# A nanobody against a bacteriocin immunity protein

The surface this nanobody covers on a bacteriocin immunity protein from Lactobacillaceae is formed by helices and their adjoining loops, where nonpolar side chains lie among amides and positive charges. All structures and binding outcomes described here are computed, not measured.

Target: MSKETDQANVTALLKAISTAFQDPQVQGDADLSALLVKNSKRLSASGDYHKAAADLNQGLRYWGMAHLHGPKVLNDLYQATIDGTRGRAYQRQPTGFDN

Starting binder: QVQLVESGGGLVQAGGSLRLSCAASGYGYSLYDAGWFRQAPGKEREGVAAMERGRGTTLYADSVKGRFTISRDKGKNTVYLQMDSLKPEDTATYYCAAWDPDSFLLENAHWGQGTQVTVSS

Predicted complex (target, then binder):
Amino acid sequence: MSKETDQANVTALLKAISTAFQDPQVQGDADLSALLVKNSKRLSASGDYHKAAADLNQGLRYWGMAHLHGPKVLNDLYQATIDGTRGRAYQRQPTGFDN
Amino acid sequence: QVQLVESGGGLVQAGGSLRLSCAASGYGYSLYDAGWFRQAPGKEREGVAAMERGRGTTLYADSVKGRFTISRDKGKNTVYLQMDSLKPEDTATYYCAAWDPDSFLLENAHWGQGTQVTVSS
Repeated sequence: MSKETDQANVTALLKAISTAFQDPQVQGDADLSALLVKNSKRLSASGDYHKAAADLNQGLRYWGMAHLHGPKVLNDLYQATIDGTRGRAYQRQPTGFDN
Repeated sequence: QVQLVESGGGLVQAGGSLRLSCAASGYGYSLYDAGWFRQAPGKEREGVAAMERGRGTTLYADSVKGRFTISRDKGKNTVYLQMDSLKPEDTATYYCAAWDPDSFLLENAHWGQGTQVTVSS
């Protein structure tokens, strides 16, 4: 689609990675730290948003299966990986009737 | 509310198979990601397998990959864990869980009561 949209997605994901990496729990977890650094480097070097988002999404899902609790900043990072892996046509239903 | 009931646990010899079931009442698995977790004595609860709500994409812990299979019968709101080539290390209480597909963290997950799996050597 638009180059501006791709650049925005890269920028948003880099910001989400940076924000998550500032969390002390993330810094203290070798697997999370490695996952974030790897994909920050990938994005900075190539701008391949879709590959980085997919790798982050899978890595976070694996990490979350092993941990009942985690730093809440990872929810924001996870959302940033979903937006990019589903394209602009994908949208959550804004109404989501929660009873 | 969603209530989850596990069944199918038991005692089995190493190399054997078991099939766990997790039946949901209330909303059902069409609204949630679902998965299986286990807790061995003296250890923290760990993830075993998960299945995404819509497409049914699956994830497995490395220790069970190739031996365990998660599946779903959406007509009955039931999630299964087929466990083959069981090892004594698989001995644990197995729990099913359902959680919001927009969050990977399990803080608000719905949990079952657990079913015991014991694998003898």

Numbering runs sequentially along each chain and follows no antibody scheme. Initially, the binder's CDR3 loop lies against target residues between W63 and Q79, CDR1 and CDR2 form salt bridges to target arginines, and the framework meets target Y62, M65 and L68. Each step mutates the working design, meaning the best binder so far.

## Step 1: Y27L+E52G+F104I+L105P

Binder Y27 in CDR1 has no stable contact, while E52 in CDR2 pairs with target R61 and R86. In CDR3, F104 rests against target W63, G64, L74 and Y78, and L105 against target G70 and N75. If these mutations are made, the binder is predicted to bind worse, so the starting design stays. No reliable pose emerges. Lost salt bridges or a proline-constrained loop could be responsible.

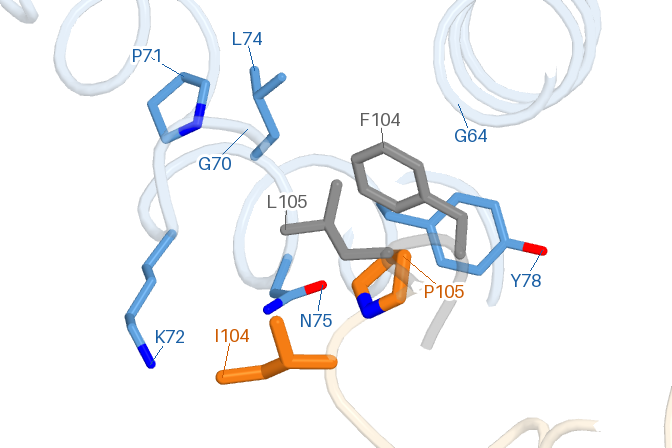
F104I and L105P, overlaid on the earlier pose near target G64, G70, L74, N75 and Y78, with old side chains gray, new ones orange and target residues blue. Only one of the repeated predictions is pictured each time, with dashes for its possible hydrogen bonds; the discussion ignores those that don't recur across predictions.

## Step 2: G54I+D102R+F104V+L106F

Binder G54 in CDR2 lacks a steady partner. In CDR3, D102 makes a backbone hydrogen bond to target Q79, F104 covers the patch around target L74, and L106 grazes target G64 and L68. The predicted effect on affinity is strongly beneficial, and all four mutations are kept.

The pose shifts. V104 fits against target L60, R61, L74 and Y78, its backbone bonding to target N75. R102 retains the backbone bond and leans on target Q79, F106 settles on target G64, and I54 brushes target A89 and Q93. The smaller valine may let CDR3 seat better, although no mutation can be credited alone.

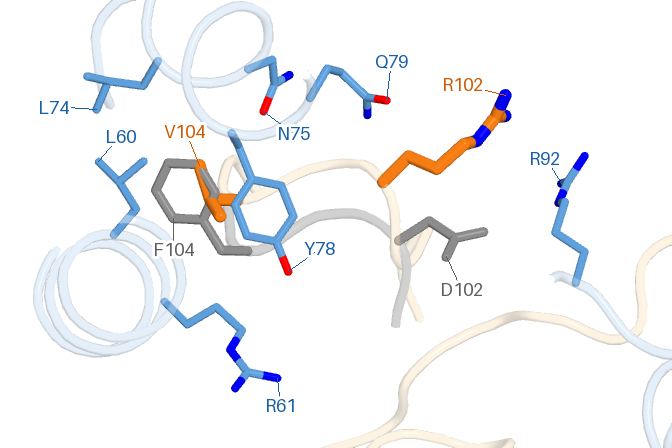
F104V and D102R beside target L60, R61, L74, N75, Y78 and Q79.

## Step 3: L31W

Binder L31 in CDR1 makes no lasting contact. After L31W, the binder likely binds as before, and leucine stays. Tryptophan reaches target Q93, but lying against a polar side chain may bury too little nonpolar surface to matter.

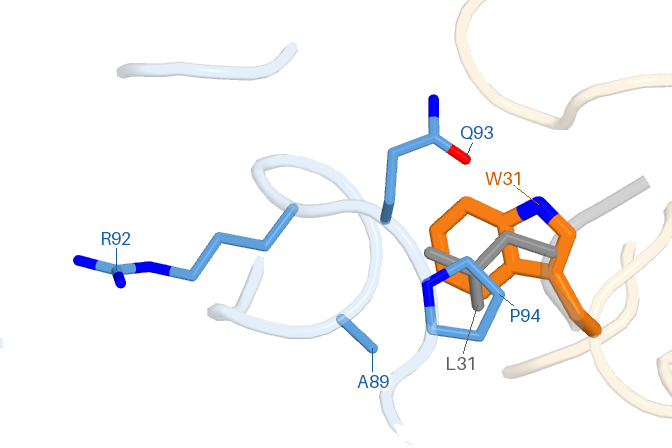
L31W near target A89, R92, Q93 and P94.

## Step 4: G28E+S30T+L59I+E107P

In CDR1, G28 skims target D98 and N99, and S30 meets target T95. L59 in CDR2 lies on target R61 and Y62, while E107 in CDR3 currently has no firm contact. The predicted affinity trails that of the working design, and the set is dropped. The pose moves: I59 keeps its partners, but E28, T30 and P107 hold none. Weaker CDR1 contact or a stiffened CDR3 may contribute.

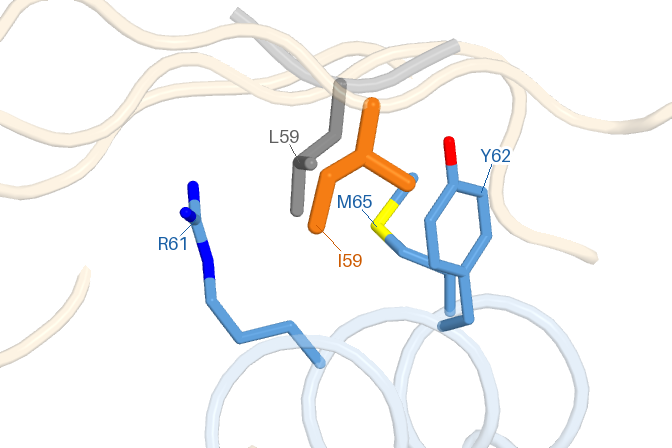
L59I beside target R61, Y62 and M65.

## Step 5: S103N

Binder S103 in CDR3 hydrogen-bonds to target N75. With S103N, the binder is expected to bind better, and the mutation is carried forward. Asparagine rests against target N75 without that bond. Binder L105 exchanges target K72 for W63 and L74, and binder I54 gains target Y90. The benefit plausibly comes from this added hydrophobic packing elsewhere.

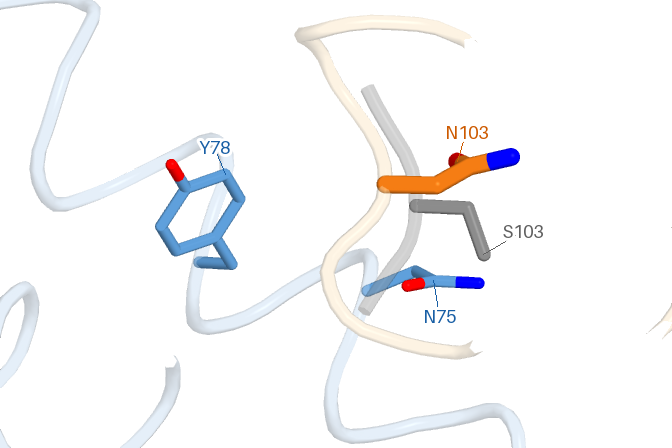
S103N beside target N75 and Y78.

## Step 6: L59E

Binder L59 now spans target R61, Y62 and M65. The computed effect on affinity is severely detrimental, so leucine remains. Glutamate forms a salt bridge with target R61 but leaves Y62 and M65; the pose shifts, and binder L105 loses target W63. An ion pair, which costs desolvation, apparently cannot replace the nonpolar contact here.

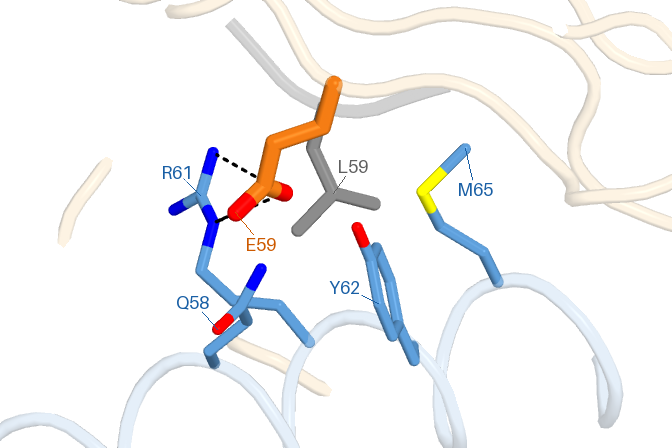
L59E among target Q58, R61, Y62 and M65.

## Step 7: Y32M+I54Y+L59M+V104F

Binder Y32 in CDR1 has no regular partner. I54 touches target A89 and Y90, L59 covers target R61, Y62 and M65, and V104 sits among target L60, R61, L74 and Y78. After these mutations, the modelled binder likely binds far more loosely, and none is kept.

M59 preserves the leucine's contacts, while M32 and Y54 engage nothing steadily. F104 still finds the target but lacks valine's backbone bond to target N75, and binder L105 loses target W63 and L74. The bulky ring may displace its neighbor.

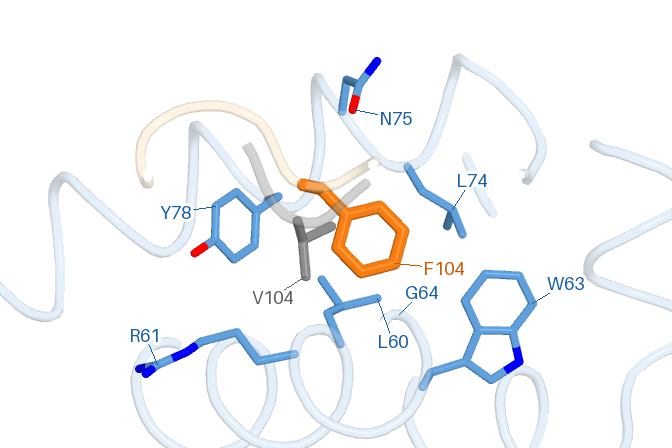
V104F among target L60, R61, W63, G64, L74, N75 and Y78.

## Step 8: L31F

Binder L31 still has no settled contact. The predicted affinity with L31F roughly equals that of the working design, which is retained. The ring only grazes target T95, probably too lightly to contribute.

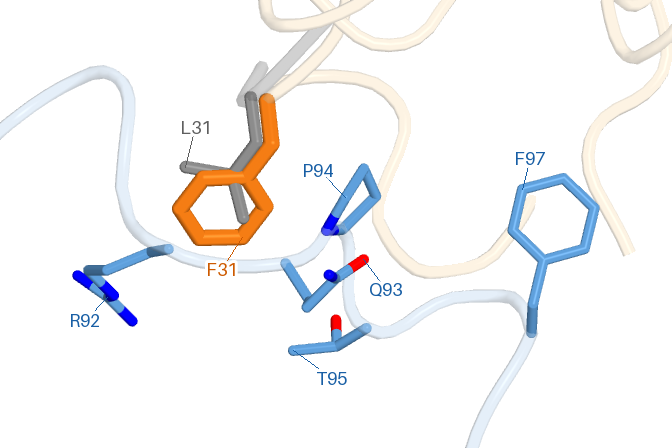
L31F near target Q93, P94, T95 and F97.

## Step 9: L105V

Binder L105 in CDR3 contacts target W63, G70, L74 and N75, with a backbone hydrogen bond to the last. If L105V is made, the binder is predicted to bind much worse, so leucine stays. Valine keeps target G70 and N75 but misses W63 and L74, and binder F106 and E107 lose hydrogen bonds to the target loop. Leucine's extra reach seems to anchor this stretch of CDR3.

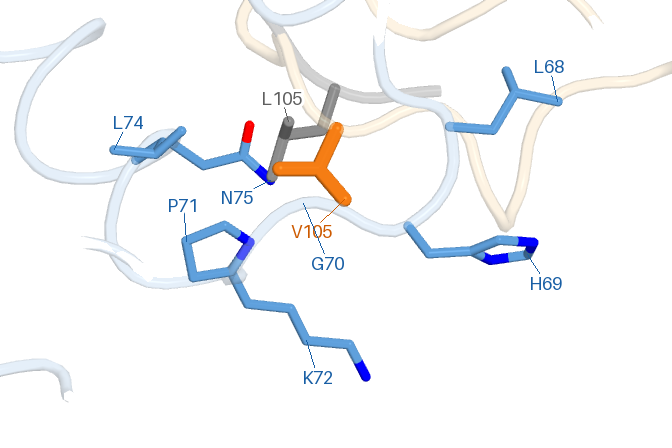
L105V beside target L68, G70, L74 and N75.

## Step 10: Y32V+I54V+R55Y+L59H

Binder Y32 remains unengaged. In CDR2, I54 meets target A89 and Y90, R55 also meets target Y90, and L59 covers target R61, Y62 and M65. The expected effect on affinity is strongly detrimental, and the set is discarded. V32 has no partner, V54 keeps only target Y90, Y55 brushes target R86, and H59 keeps only target R61. Thinner nonpolar contact across CDR2 is a plausible cause.

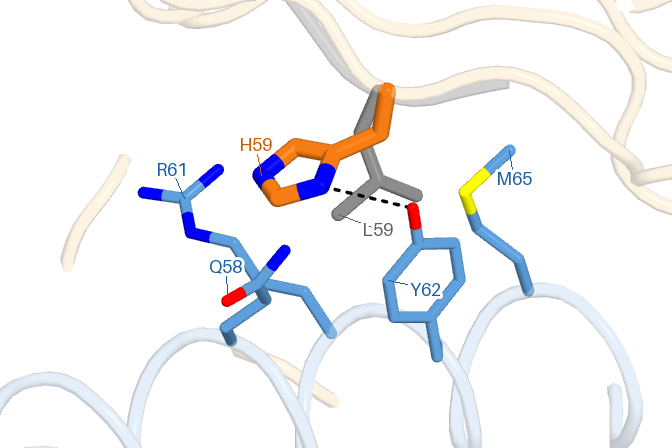
L59H among target Q58, R61, Y62 and M65.

## Step 11: E107D

Binder E107 in CDR3 lies against target H69 and hydrogen-bonds to the backbone of target G70. After E107D, the binder is predicted to bind tighter, and aspartate joins the working design. It hydrogen-bonds to target H69, which binder L105 now also touches. The charge is unchanged, so the shorter side chain probably places its carboxylate better for the histidine.

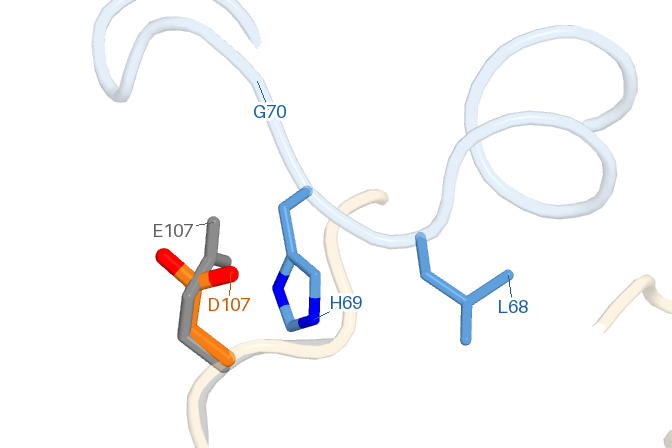
E107D beside target L68, H69 and G70.

## Step 12: A50V

Binder A50 in CDR2 touches target M65. The computed affinity with A50V about matches that of the working design, so alanine stays. Valine keeps the same partner. Binder R55 gains a hydrogen bond to target Y90 and escapes the like charge of target R86, but E52 loses its bridge to that arginine and P101 leaves target Y90. These changes may cancel.

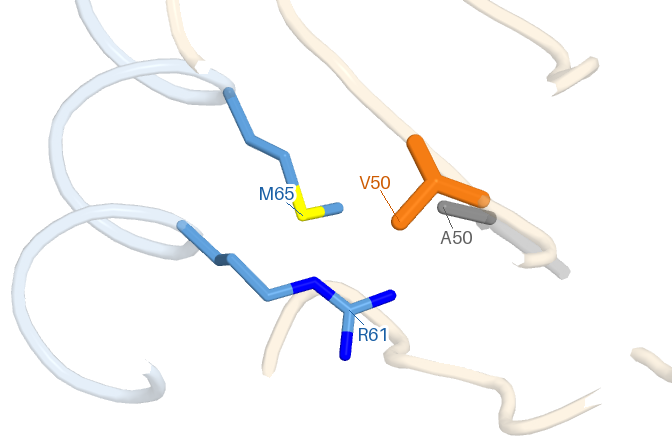
A50V beside target R61 and M65.

## Step 13: Y29F+N103Y+L105G+N108Y

Binder Y29 in CDR1 and N108 in CDR3 lack stable contacts. N103 rests on target N75, and L105 on target W63, H69, G70, L74 and N75. With these mutations, the binder is expected to bind far worse, and all are rejected. The variant cannot be placed reliably, so its contacts are unknown. Removal of the leucine side chain is a reasonable suspect, given L105V.

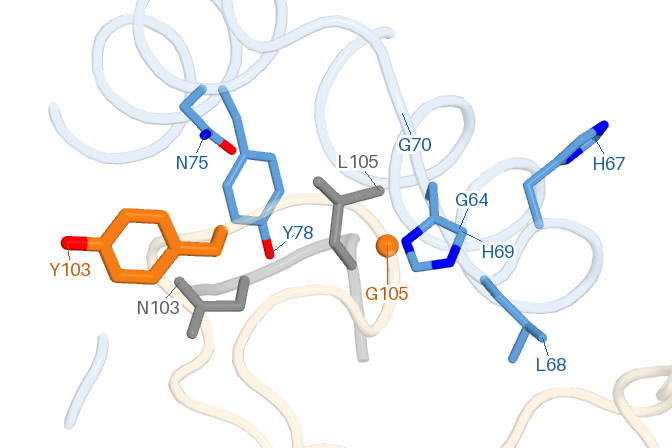
L105G and N103Y near target G64, H69, G70, N75 and Y78.

## Step 14: Y32L

Binder Y32 in CDR1 now lies against target P94. No appreciable effect on affinity is expected from Y32L, and tyrosine is retained. Both the new leucine and binder L31 are left without contact to target P94, suggesting that this edge of the interface contributes little.

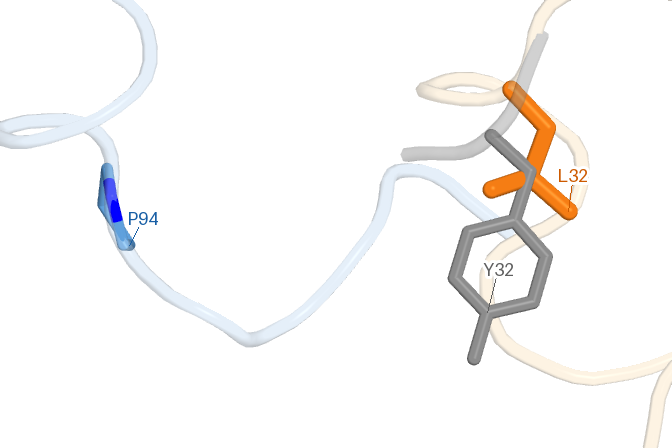
Y32L near target P94.

## Step 15: E52D+I54G+F106L+D107E

Binder E52 bridges target R61 and R86 and hydrogen-bonds to target Y90, while I54 covers target A89 and Y90. F106 lies on target G64, M65 and L68, bonding backbone to backbone with the last, and D107 bonds to target H69. The predicted affinity falls below that of the working design, which stands.

D52 reaches only target R86, G54 loses contact, and L106 merely skims target G64 and L68, though E107 still bonds to target H69. Framework F37 and R45 also leave target L68. The smaller side chains at 52, 54 and 106 may share the cost.

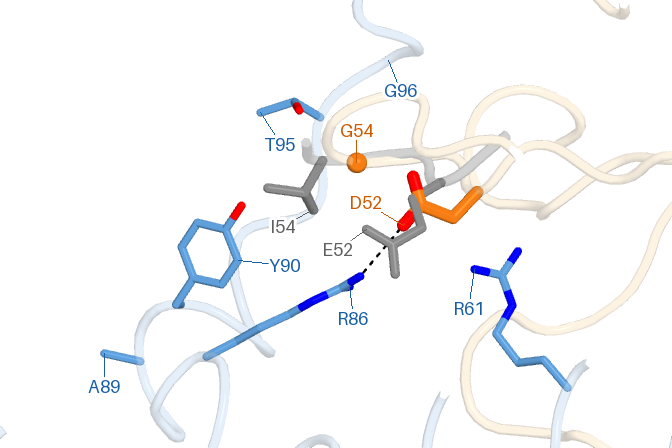
E52D and I54G near target R61, R86, A89 and Y90.

## Step 16: L31N

Binder L31 now rests on target P94. After L31N, the modelled binder likely binds as before, and leucine stays. Asparagine holds no steady contact. Since aromatic replacements are also neutral, this position probably matters little.

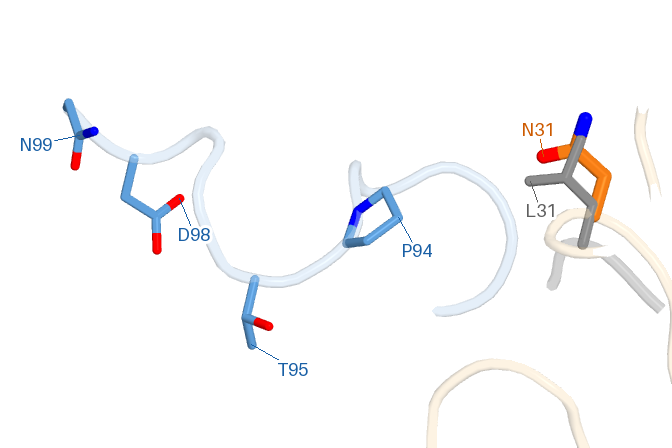
L31N near target P94, T95, D98 and N99.

## The resulting design

The best design carries G54I+D102R+S103N+F104V+L106F+E107D, from steps 2, 5 and 11. It is predicted to bind far better than the starting nanobody, and its interface is modelled with confidence.

Final binder: QVQLVESGGGLVQAGGSLRLSCAASGYGYSLYDAGWFRQAPGKEREGVAAMERIRGTTLYADSVKGRFTISRDKGKNTVYLQMDSLKPEDTATYYCAAWDPRNVLFDNAHWGQGTQVTVSS

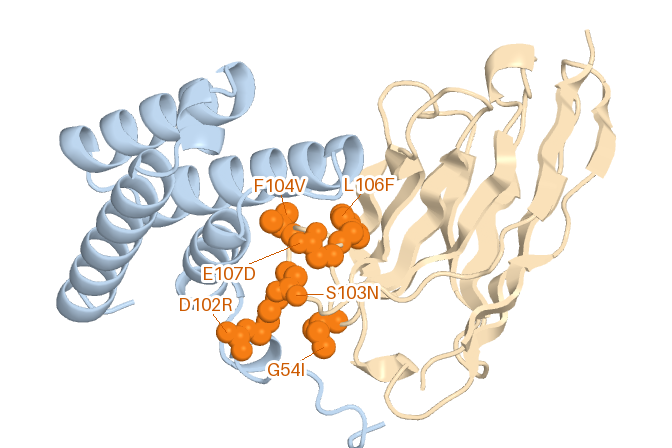
The final complex, with the target pale blue, the binder pale orange and side chains that differ from the start as orange spheres.

## What this target wants from a binder

The predictions favor a closely fitted CDR3. Single mutations support leucine at binder position 105, long enough to reach target W63 and L74, asparagine at 103 against target N75, and aspartate at 107 for target H69. Compact valine at 104, phenylalanine at 106 and arginine at 102 belong to the favored loop too, although their evidence comes only from combined mutations.

In CDR2, the predictions favor nonpolar leucine at 59 against target R61 and Y62. With less certainty, they favor isoleucine at 54 over target A89 and Y90, and glutamate at 52, long enough to span target R61 and R86. The framework completes the interface at target Y62, M65 and L68, while binder positions 31, 32 and 50 tolerate the single replacements tried without predicted gain.

The changes to avoid are a shorter side chain at 105, a negative charge at 59 even when it offers a salt bridge, and probably a bulky ring at 104.